# Fitting an antibody to a charged patch on an AsnC/Lrp protein

How does an antibody grip a surface made largely of side chains that are comfortable in water? That is the problem posed by this site on a TACK group protein, the transcription regulator AsnC/Lrp ligand binding domain-containing protein. Its helices and loops present arginine, lysine, glutamate and glutamine, with a few nonpolar residues among them. Covering a polar group strips away its water, and a binder has to repay that cost with well-placed contacts.

The target sequence: MILVSACVLIRTSHGKFKEAVERIQQIKGVARVFPVLGRYDAVADVECPSISELGSTVVRISRLAGVVFTETLVEVQKQE

The starting antibody Fv, with its heavy-chain and light-chain variable domains: VH: EVTLKESGPALVKPTQTLTLTCTFSGFDLSTDPVAVGWIRQPPGKALEWLANIDRNDEKYYNPSLKNRLTISKDTSKNQVVLTMTNMDPVDTATYYCARVYDGSFDVWGQGTMVTVSS VL: DIQMTQSPSSLSASVGDRVTITCLASEDIDIELAWYQQKPGKAPKLLIYAADILQSGVPSRFSGSGSGTDYTLTISSLQPEDFATYYCQQENIKNMTFGGGTKVEIK

This is the structural model for those sequences.
């Protein structure tokens, strides 16, 4: 099965980082979540069987308590 | 491939303590963002959740049965153990263990029938 | 505790029928709902999670919908292998609850 891959950049509200990251890791399709420095607080690597399921996963992340906003970067498939 | 299998006694006398073991493979309860839960089903009746244990050793119990249940894990053996005290004939059921992933039970064991009778 | 009220408790339908099963939560569960199929003598099988996401390997004739307290499982064209009991479950891992089940009988 060929997977659709994306990187979701996540901003959390003050005091909600640990809770949000733990919940995001539990969402199906999220391969890993790790903290970052900069405009965002965490990055989630997402792998789904389809664009439709990727969209659903991203929406579920964005709705979680403590998630302020997200930006999704979808991987462009490379030849070879 | 993810699998779970329940083991324990088929017959228990009233007032005794039931101990069930769930042996699983294909995932790692110490690191994976999953949990293991127990569910029972009396013959011909609905499913009833009993308990969950997650990778952080946090334990959650059905409030109506909390006084009677203890859940534990041994991640080195890929096992989760449920004990239920003071068994009664009304506790006769098929007992399942299942993996909790994203709030739902995505893989189930085959179940083990436990009869509580004199 | 969140109570899940499932309706109908049983139904009979013909192959090809559109079947709808309803699950009502006692409070807003914000799409945290799963649907299971259980055939006699077998463990339940996950069909749908997060209210409308189809589990891998589940036929596309199954779909879920709903929000807030009201959720629906739909089988768009009932097949002979869909004879089973269906359960909803609210997905709070700290206190999970199942609906009472809906038995679907095929003539």

Residues are numbered sequentially along each chain, without a standard antibody numbering scheme. All structures and outcomes here are computed predictions, so real binding may differ.

In the starting model, heavy-chain Asp102 in the CDR-H3 loop forms salt bridges with target Arg23 and Arg60. Heavy-chain Arg55 and Asn56 hydrogen-bond to target Gln25 and Glu22 respectively, and heavy-chain Pro33 rests against that same glutamine. Heavy-chain Tyr101 and light-chain Tyr49 and Gln55 gather around target Lys28. Each step makes one swap in the baseline, the best design so far, and is judged against it.

Step 1. Heavy-chain Asn56His, in CDR-H2, is predicted to be harmful. The asparagine hydrogen-bonds to target Glu22, whereas the histidine variant cannot be placed reliably on the target. Histidine can donate a hydrogen bond too, but its larger ring may hold the donor in an awkward place. The starting design remains the baseline.

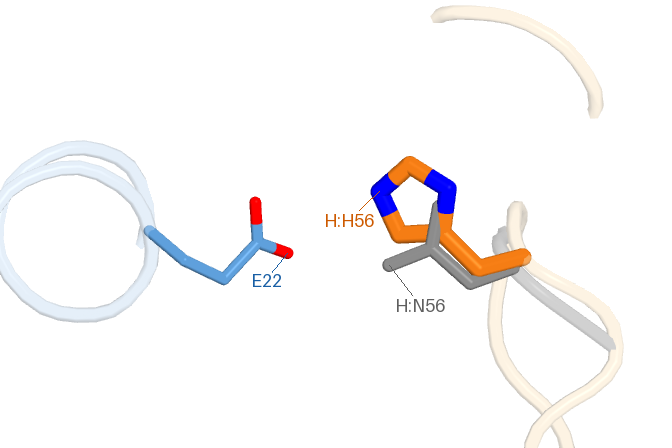
Heavy-chain Asn56His overlaid on the baseline near target Glu22, with the old side chain in gray, the new one in orange and the target in blue. In every panel, a dashed line is a polar contact in that particular model; only those that persist from model to model count as bonds in the text.

Step 2. With heavy-chain Asp102Leu, the modelled interface deteriorates. Besides pairing with target Arg23 and Arg60, the aspartate lies against target Gln26, Ile27 and Lys28 and hydrogen-bonds to the backbone of that stretch. Leucine has a similar branched outline but no charge, and it leaves the position of the antibody uncertain. Shape alone is apparently not enough here, and aspartate stays.

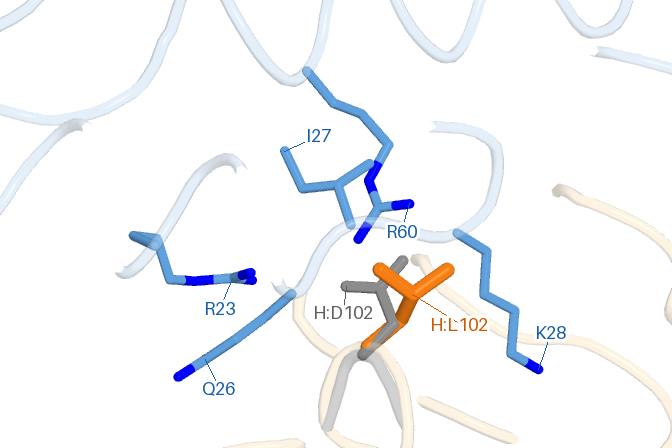
Heavy-chain Asp102Leu overlaid on the baseline among target Arg23, Gln26, Ile27, Lys28 and Arg60.

Step 3. Heavy-chain Arg55Thr, in CDR-H2, is predicted to do harm and is set aside. Arginine reaches out to hydrogen-bond with target Gln25. Threonine is probably too short to span that distance, although the variant gives no dependable structure in which to check.

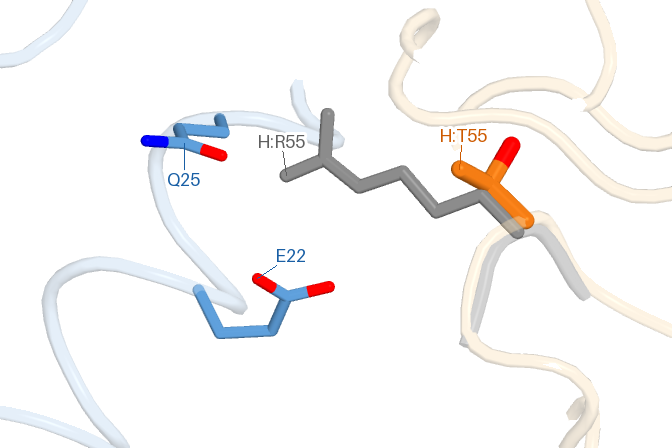
Heavy-chain Arg55Thr overlaid on the baseline beside target Glu22 and Gln25.

Step 4. Light-chain Gln55Glu, in CDR-L2, improves the modelled interface. Glutamine's hydrogen bond to target Lys28 becomes a salt bridge. The two side chains are almost identical in size, so the likely benefit is an added attraction to the lysine's positive charge with little need to rearrange anything. Light-chain Glu55 joins the baseline.

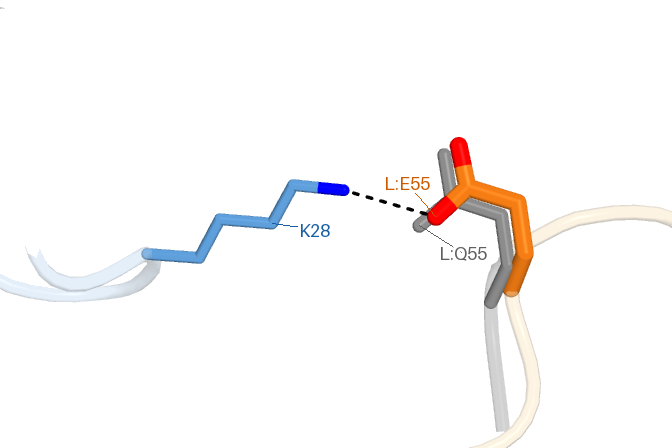
Light-chain Gln55Glu next to target Lys28.

Step 5. Light-chain Glu32Leu, in CDR-L1, is predicted to be very harmful. The glutamate only grazes target Arg23 in this baseline, yet with leucine the antibody has no convincing placement. So faint a contact does not explain so large a loss. Opposite charges attract without close contact, which may be what the glutamate contributes, and it is retained.

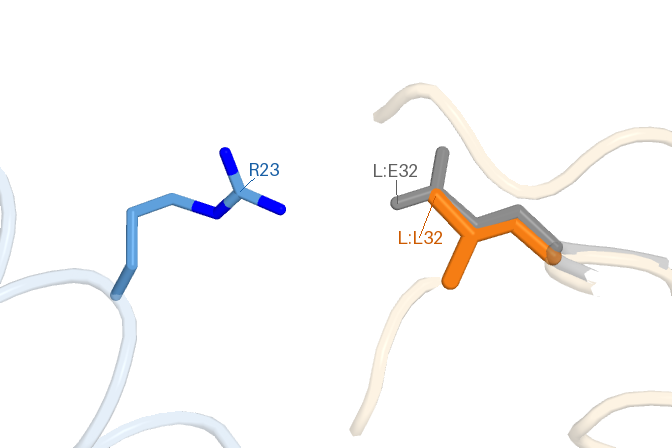
Light-chain Glu32Leu overlaid on the baseline near target Arg23.

Step 6. The modelled interface deteriorates sharply with light-chain Ala50Glu. This CDR-L2 alanine sits against target Arg60, and the glutamate variant yields no trustworthy arrangement of the complex. An acid beside an arginine can form a salt bridge, but only if there is room for it. The space may suit little more than a methyl group, and alanine is kept.

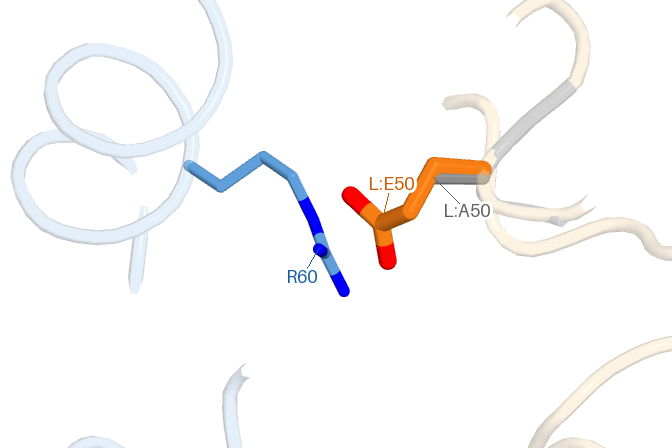
Light-chain Ala50Glu overlaid on the baseline beside target Arg60.

Step 7. Light-chain Ile31Tyr, in CDR-L1, is predicted to be harmless, with no clear gain. Isoleucine just brushes target Arg60, while tyrosine lies against target Arg63. Light-chain Asp30, Glu32 and Ala50 pick up contacts with target Ala65, Arg23 and Arg63 respectively. Meanwhile, heavy-chain Arg55 loses its bond to target Gln25 and a salt bridge it makes to target Glu22 in this baseline, and heavy-chain Asn56 also lets go of that glutamate. The gains and losses seem to cancel, and the baseline is unchanged.

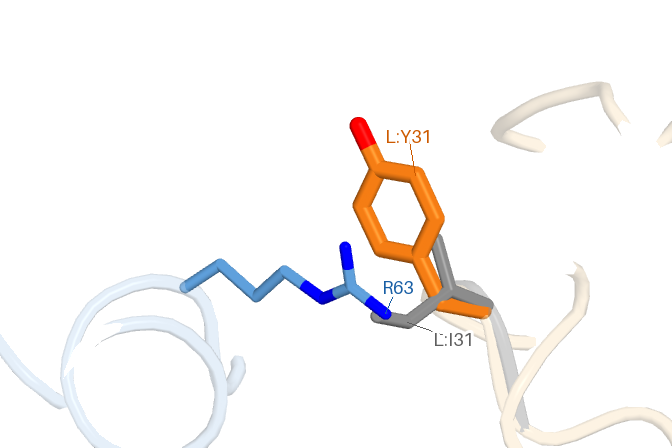
Light-chain Ile31Tyr with target Arg63.

Step 8. Heavy-chain Asn56Glu makes the modelled interface deteriorate. The hydrogen bond to target Glu22 disappears, and the new glutamate finds no lasting partner. Heavy-chain Arg55 also releases target Glu22 and Gln25, and heavy-chain Asp102 loses its backbone bond to target Gln26. Repulsion between the two glutamates could be pushing the loop away. The swap is dropped.

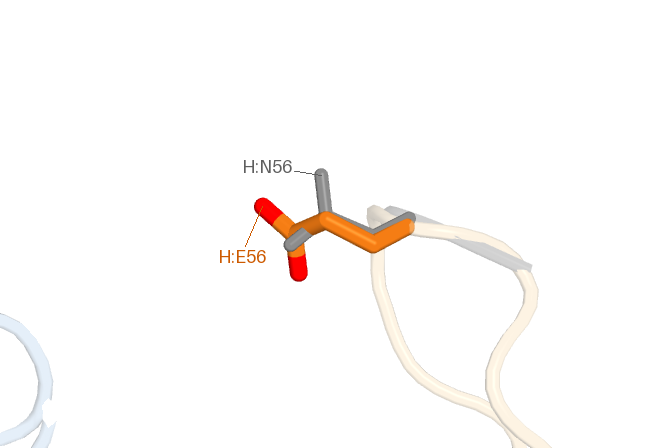
Heavy-chain Asn56Glu, with no target residue near enough to be drawn.

Step 9. Light-chain Ile31Trp is predicted to be helpful. In place of isoleucine's glancing contact with target Arg60, tryptophan rests on target Arg63, and broad aromatic rings are generally good partners for arginine. Light-chain Asp52 gains a salt bridge to the same arginine, while light-chain Glu32 and Ile53 settle against target Arg23 and Arg60 respectively. The heavy-chain CDR-H2 contacts lost in step 7 are lost here too, but this time the light-chain gains appear to outweigh them. Light-chain Trp31 is carried forward alongside Glu55.

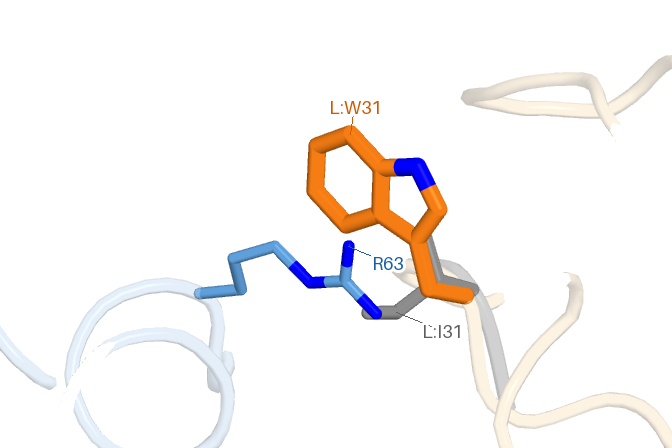
Light-chain Ile31Trp with target Arg63.

Step 10. Heavy-chain Asp102Thr is predicted to be severely harmful. In the updated baseline, the aspartate still bridges target Arg23 and Arg60 and bonds to the backbone of target Lys28. With threonine, no well-defined complex emerges. A neutral hydroxyl seems a poor substitute for a carboxylate shared between positive charges, and the aspartate remains.

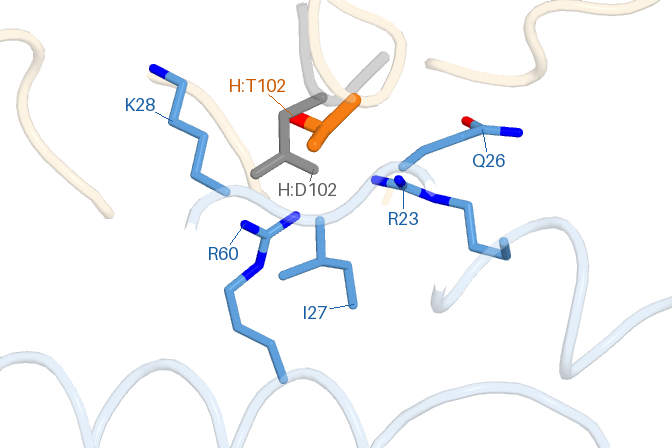
Heavy-chain Asp102Thr overlaid on the baseline among target Arg23, Gln26, Ile27, Lys28 and Arg60.

Step 11. With light-chain Lys94Tyr, in CDR-L3, the modelled interface deteriorates. Lysine forms a salt bridge with target Glu22, the acidic residue in this mostly basic site. Tyrosine still reaches it, but through a hydrogen bond from a neutral group. The lost charge pairing is the likely cost, and lysine keeps its place.

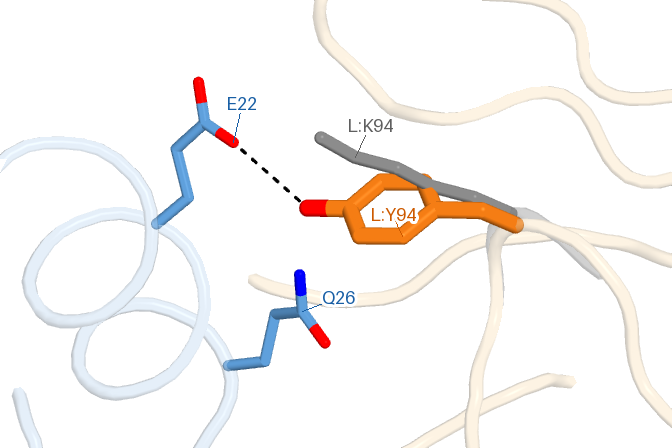
Light-chain Lys94Tyr near target Glu22 and Gln26.

Step 12. Light-chain Asp30Tyr, in CDR-L1, improves the modelled interface greatly. Aspartate hovers at the edge of target Arg63 and Ala65, whereas tyrosine makes close contact with the alanine. A ring can cover this nonpolar spot on a target loop, which is plausibly worth more than a charge with no firm partner. The baseline now holds light-chain Tyr30, Trp31 and Glu55.

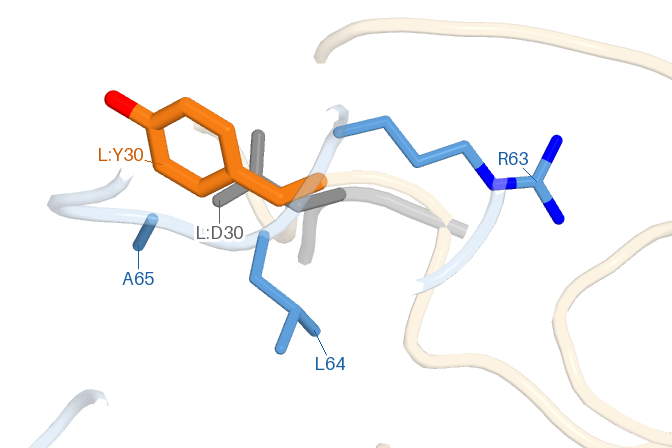
Light-chain Asp30Tyr beside target Arg63, Leu64 and Ala65.

Step 13. Light-chain Lys94Pro is predicted to be harmful and is not kept. The salt bridge to target Glu22 goes, and proline makes no consistent contact in return. Proline may also constrain the loop, but the simplest reading of both swaps at this position is that the positive charge matters.

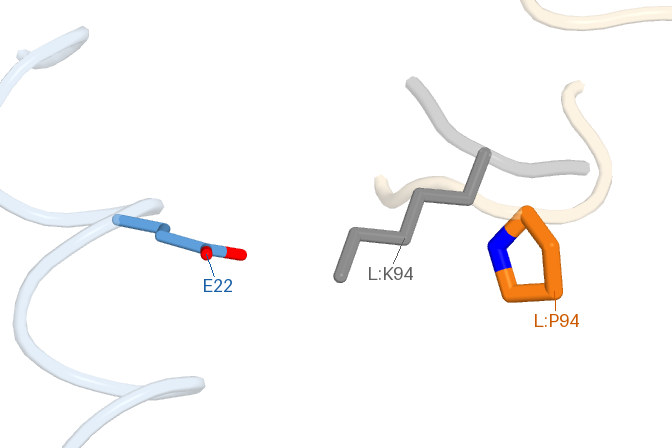
Light-chain Lys94Pro near target Glu22.

Step 14. Heavy-chain Asp102Tyr causes the modelled interface to deteriorate badly. The aspartate's network with target Arg23, Lys28 and Arg60 gives way to a complex too uncertain to interpret. The ring may crowd the site, but leucine, threonine and tyrosine all lack the negative charge, which suggests a common cause. The baseline stands.

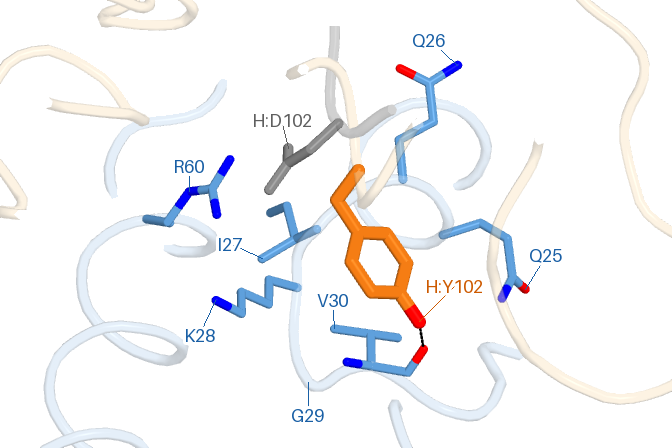
Heavy-chain Asp102Tyr with target Arg60 and the stretch from Gln25 to Val30.

Step 15. Light-chain Tyr30Phe leaves the modelled interface about as good as before. Phenylalanine keeps the contact with target Ala65 and also meets target Leu64. Since removing the hydroxyl makes little difference, the ring probably supplies the benefit seen in step 12. Tyrosine stays in the baseline.

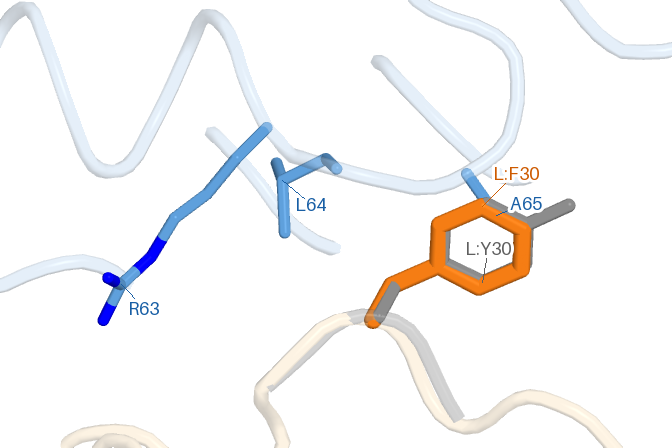
Light-chain Tyr30Phe beside target Arg63, Leu64 and Ala65.

Step 16. Light-chain Ala50Asp is predicted to be strongly harmful. Alanine now both nestles against target Arg60 and hydrogen-bonds through its backbone to target Arg63. With aspartate, the way the antibody docks becomes unclear. The shorter acid does not rescue what glutamate lost in step 6, consistent with a close fit that tolerates added bulk or buried charge poorly. Alanine is retained.

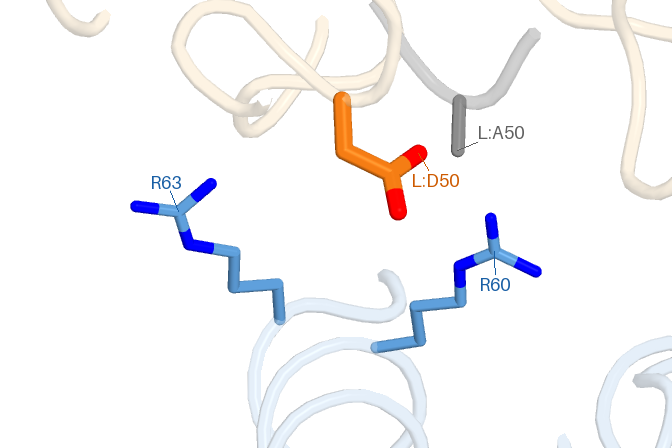
Light-chain Ala50Asp with target Arg60 and Arg63.

Step 17. Light-chain Trp31Phe is predicted to be harmless but brings no advantage, so tryptophan stays. Phenylalanine leans on target Arg63 as tryptophan does, suggesting that a single ring is sufficient in this setting. Tyrosine also reached that arginine without a net gain in step 7, however. Its hydroxyl or the different baseline could be responsible, and the contacts do not settle which.

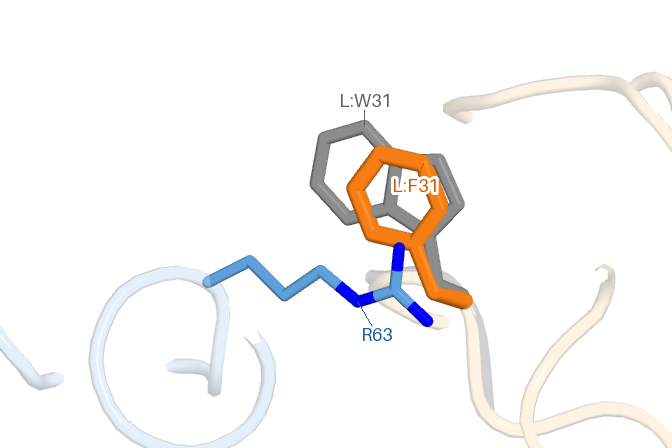
Light-chain Trp31Phe with target Arg63.

Step 18. With light-chain Glu32Ala, the modelled interface deteriorates steeply. In this baseline the glutamate lies against target Arg23 and forms a salt bridge with it, while alanine holds no stable contact. The larger leucine also fares very poorly in step 5, so charge looks more important than simply filling space. The swap is discarded.

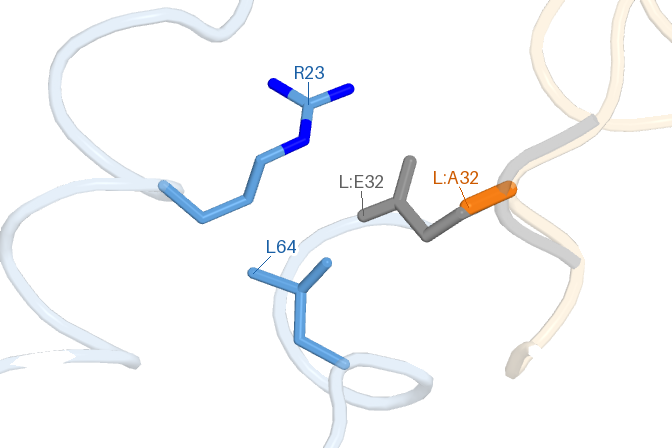
Light-chain Glu32Ala near target Arg23 and Leu64.

The best design in the series is the one from step 12, carrying light-chain Asp30Tyr+Ile31Trp+Gln55Glu with an unchanged heavy chain. Its modelled interface is far better than that of the starting design and is predicted with confidence.

Its sequence: VH: EVTLKESGPALVKPTQTLTLTCTFSGFDLSTDPVAVGWIRQPPGKALEWLANIDRNDEKYYNPSLKNRLTISKDTSKNQVVLTMTNMDPVDTATYYCARVYDGSFDVWGQGTMVTVSS VL: DIQMTQSPSSLSASVGDRVTITCLASEDIYWELAWYQQKPGKAPKLLIYAADILESGVPSRFSGSGSGTDYTLTISSLQPEDFATYYCQQENIKNMTFGGGTKVEIK

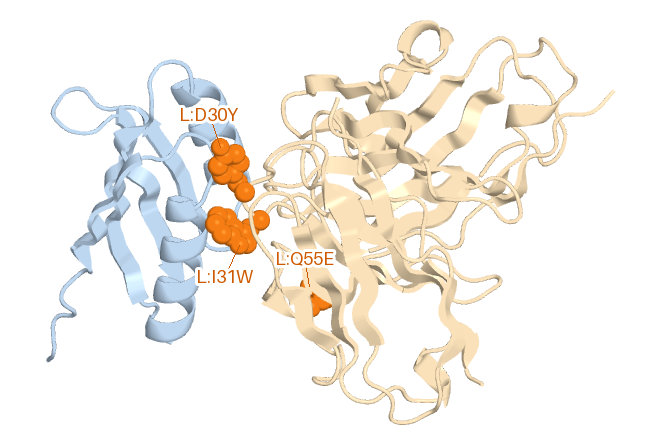
The whole final complex, with the target in pale blue, the antibody in pale orange and the side chains that differ from the start as orange spheres.

What does this target want from a binder? The predictions favor acids placed precisely against its basic residues. Heavy-chain Asp102 pairs with target Arg23 and Arg60, light-chain Glu32 with target Arg23, and light-chain Glu55 with target Lys28. Target Glu22 calls for the opposite charge, supplied by light-chain Lys94. Light-chain Asp52 and Glu91 add salt bridges to target Arg63 and Arg23, and heavy-chain Tyr101 and light-chain Tyr49 lie against target Lys28, although no swap tests these positions.

Beside the charged contacts, the predictions favor aromatic rings: tyrosine or phenylalanine at light-chain position 30 over target Ala65, and tryptophan or phenylalanine at light-chain position 31 against target Arg63. Light-chain position 50 does best as a small alanine.

They disfavor removing the charge at heavy-chain position 102 or light-chain positions 32 and 94. The replacements tried at heavy-chain Arg55 and Asn56 are also unfavorable, though these are judged before that loop loses its contacts. Finally, the predictions warn against adding acids merely because the site is positive: a carboxylate is a liability facing target Glu22, or at light-chain position 50, even with an arginine right next to it.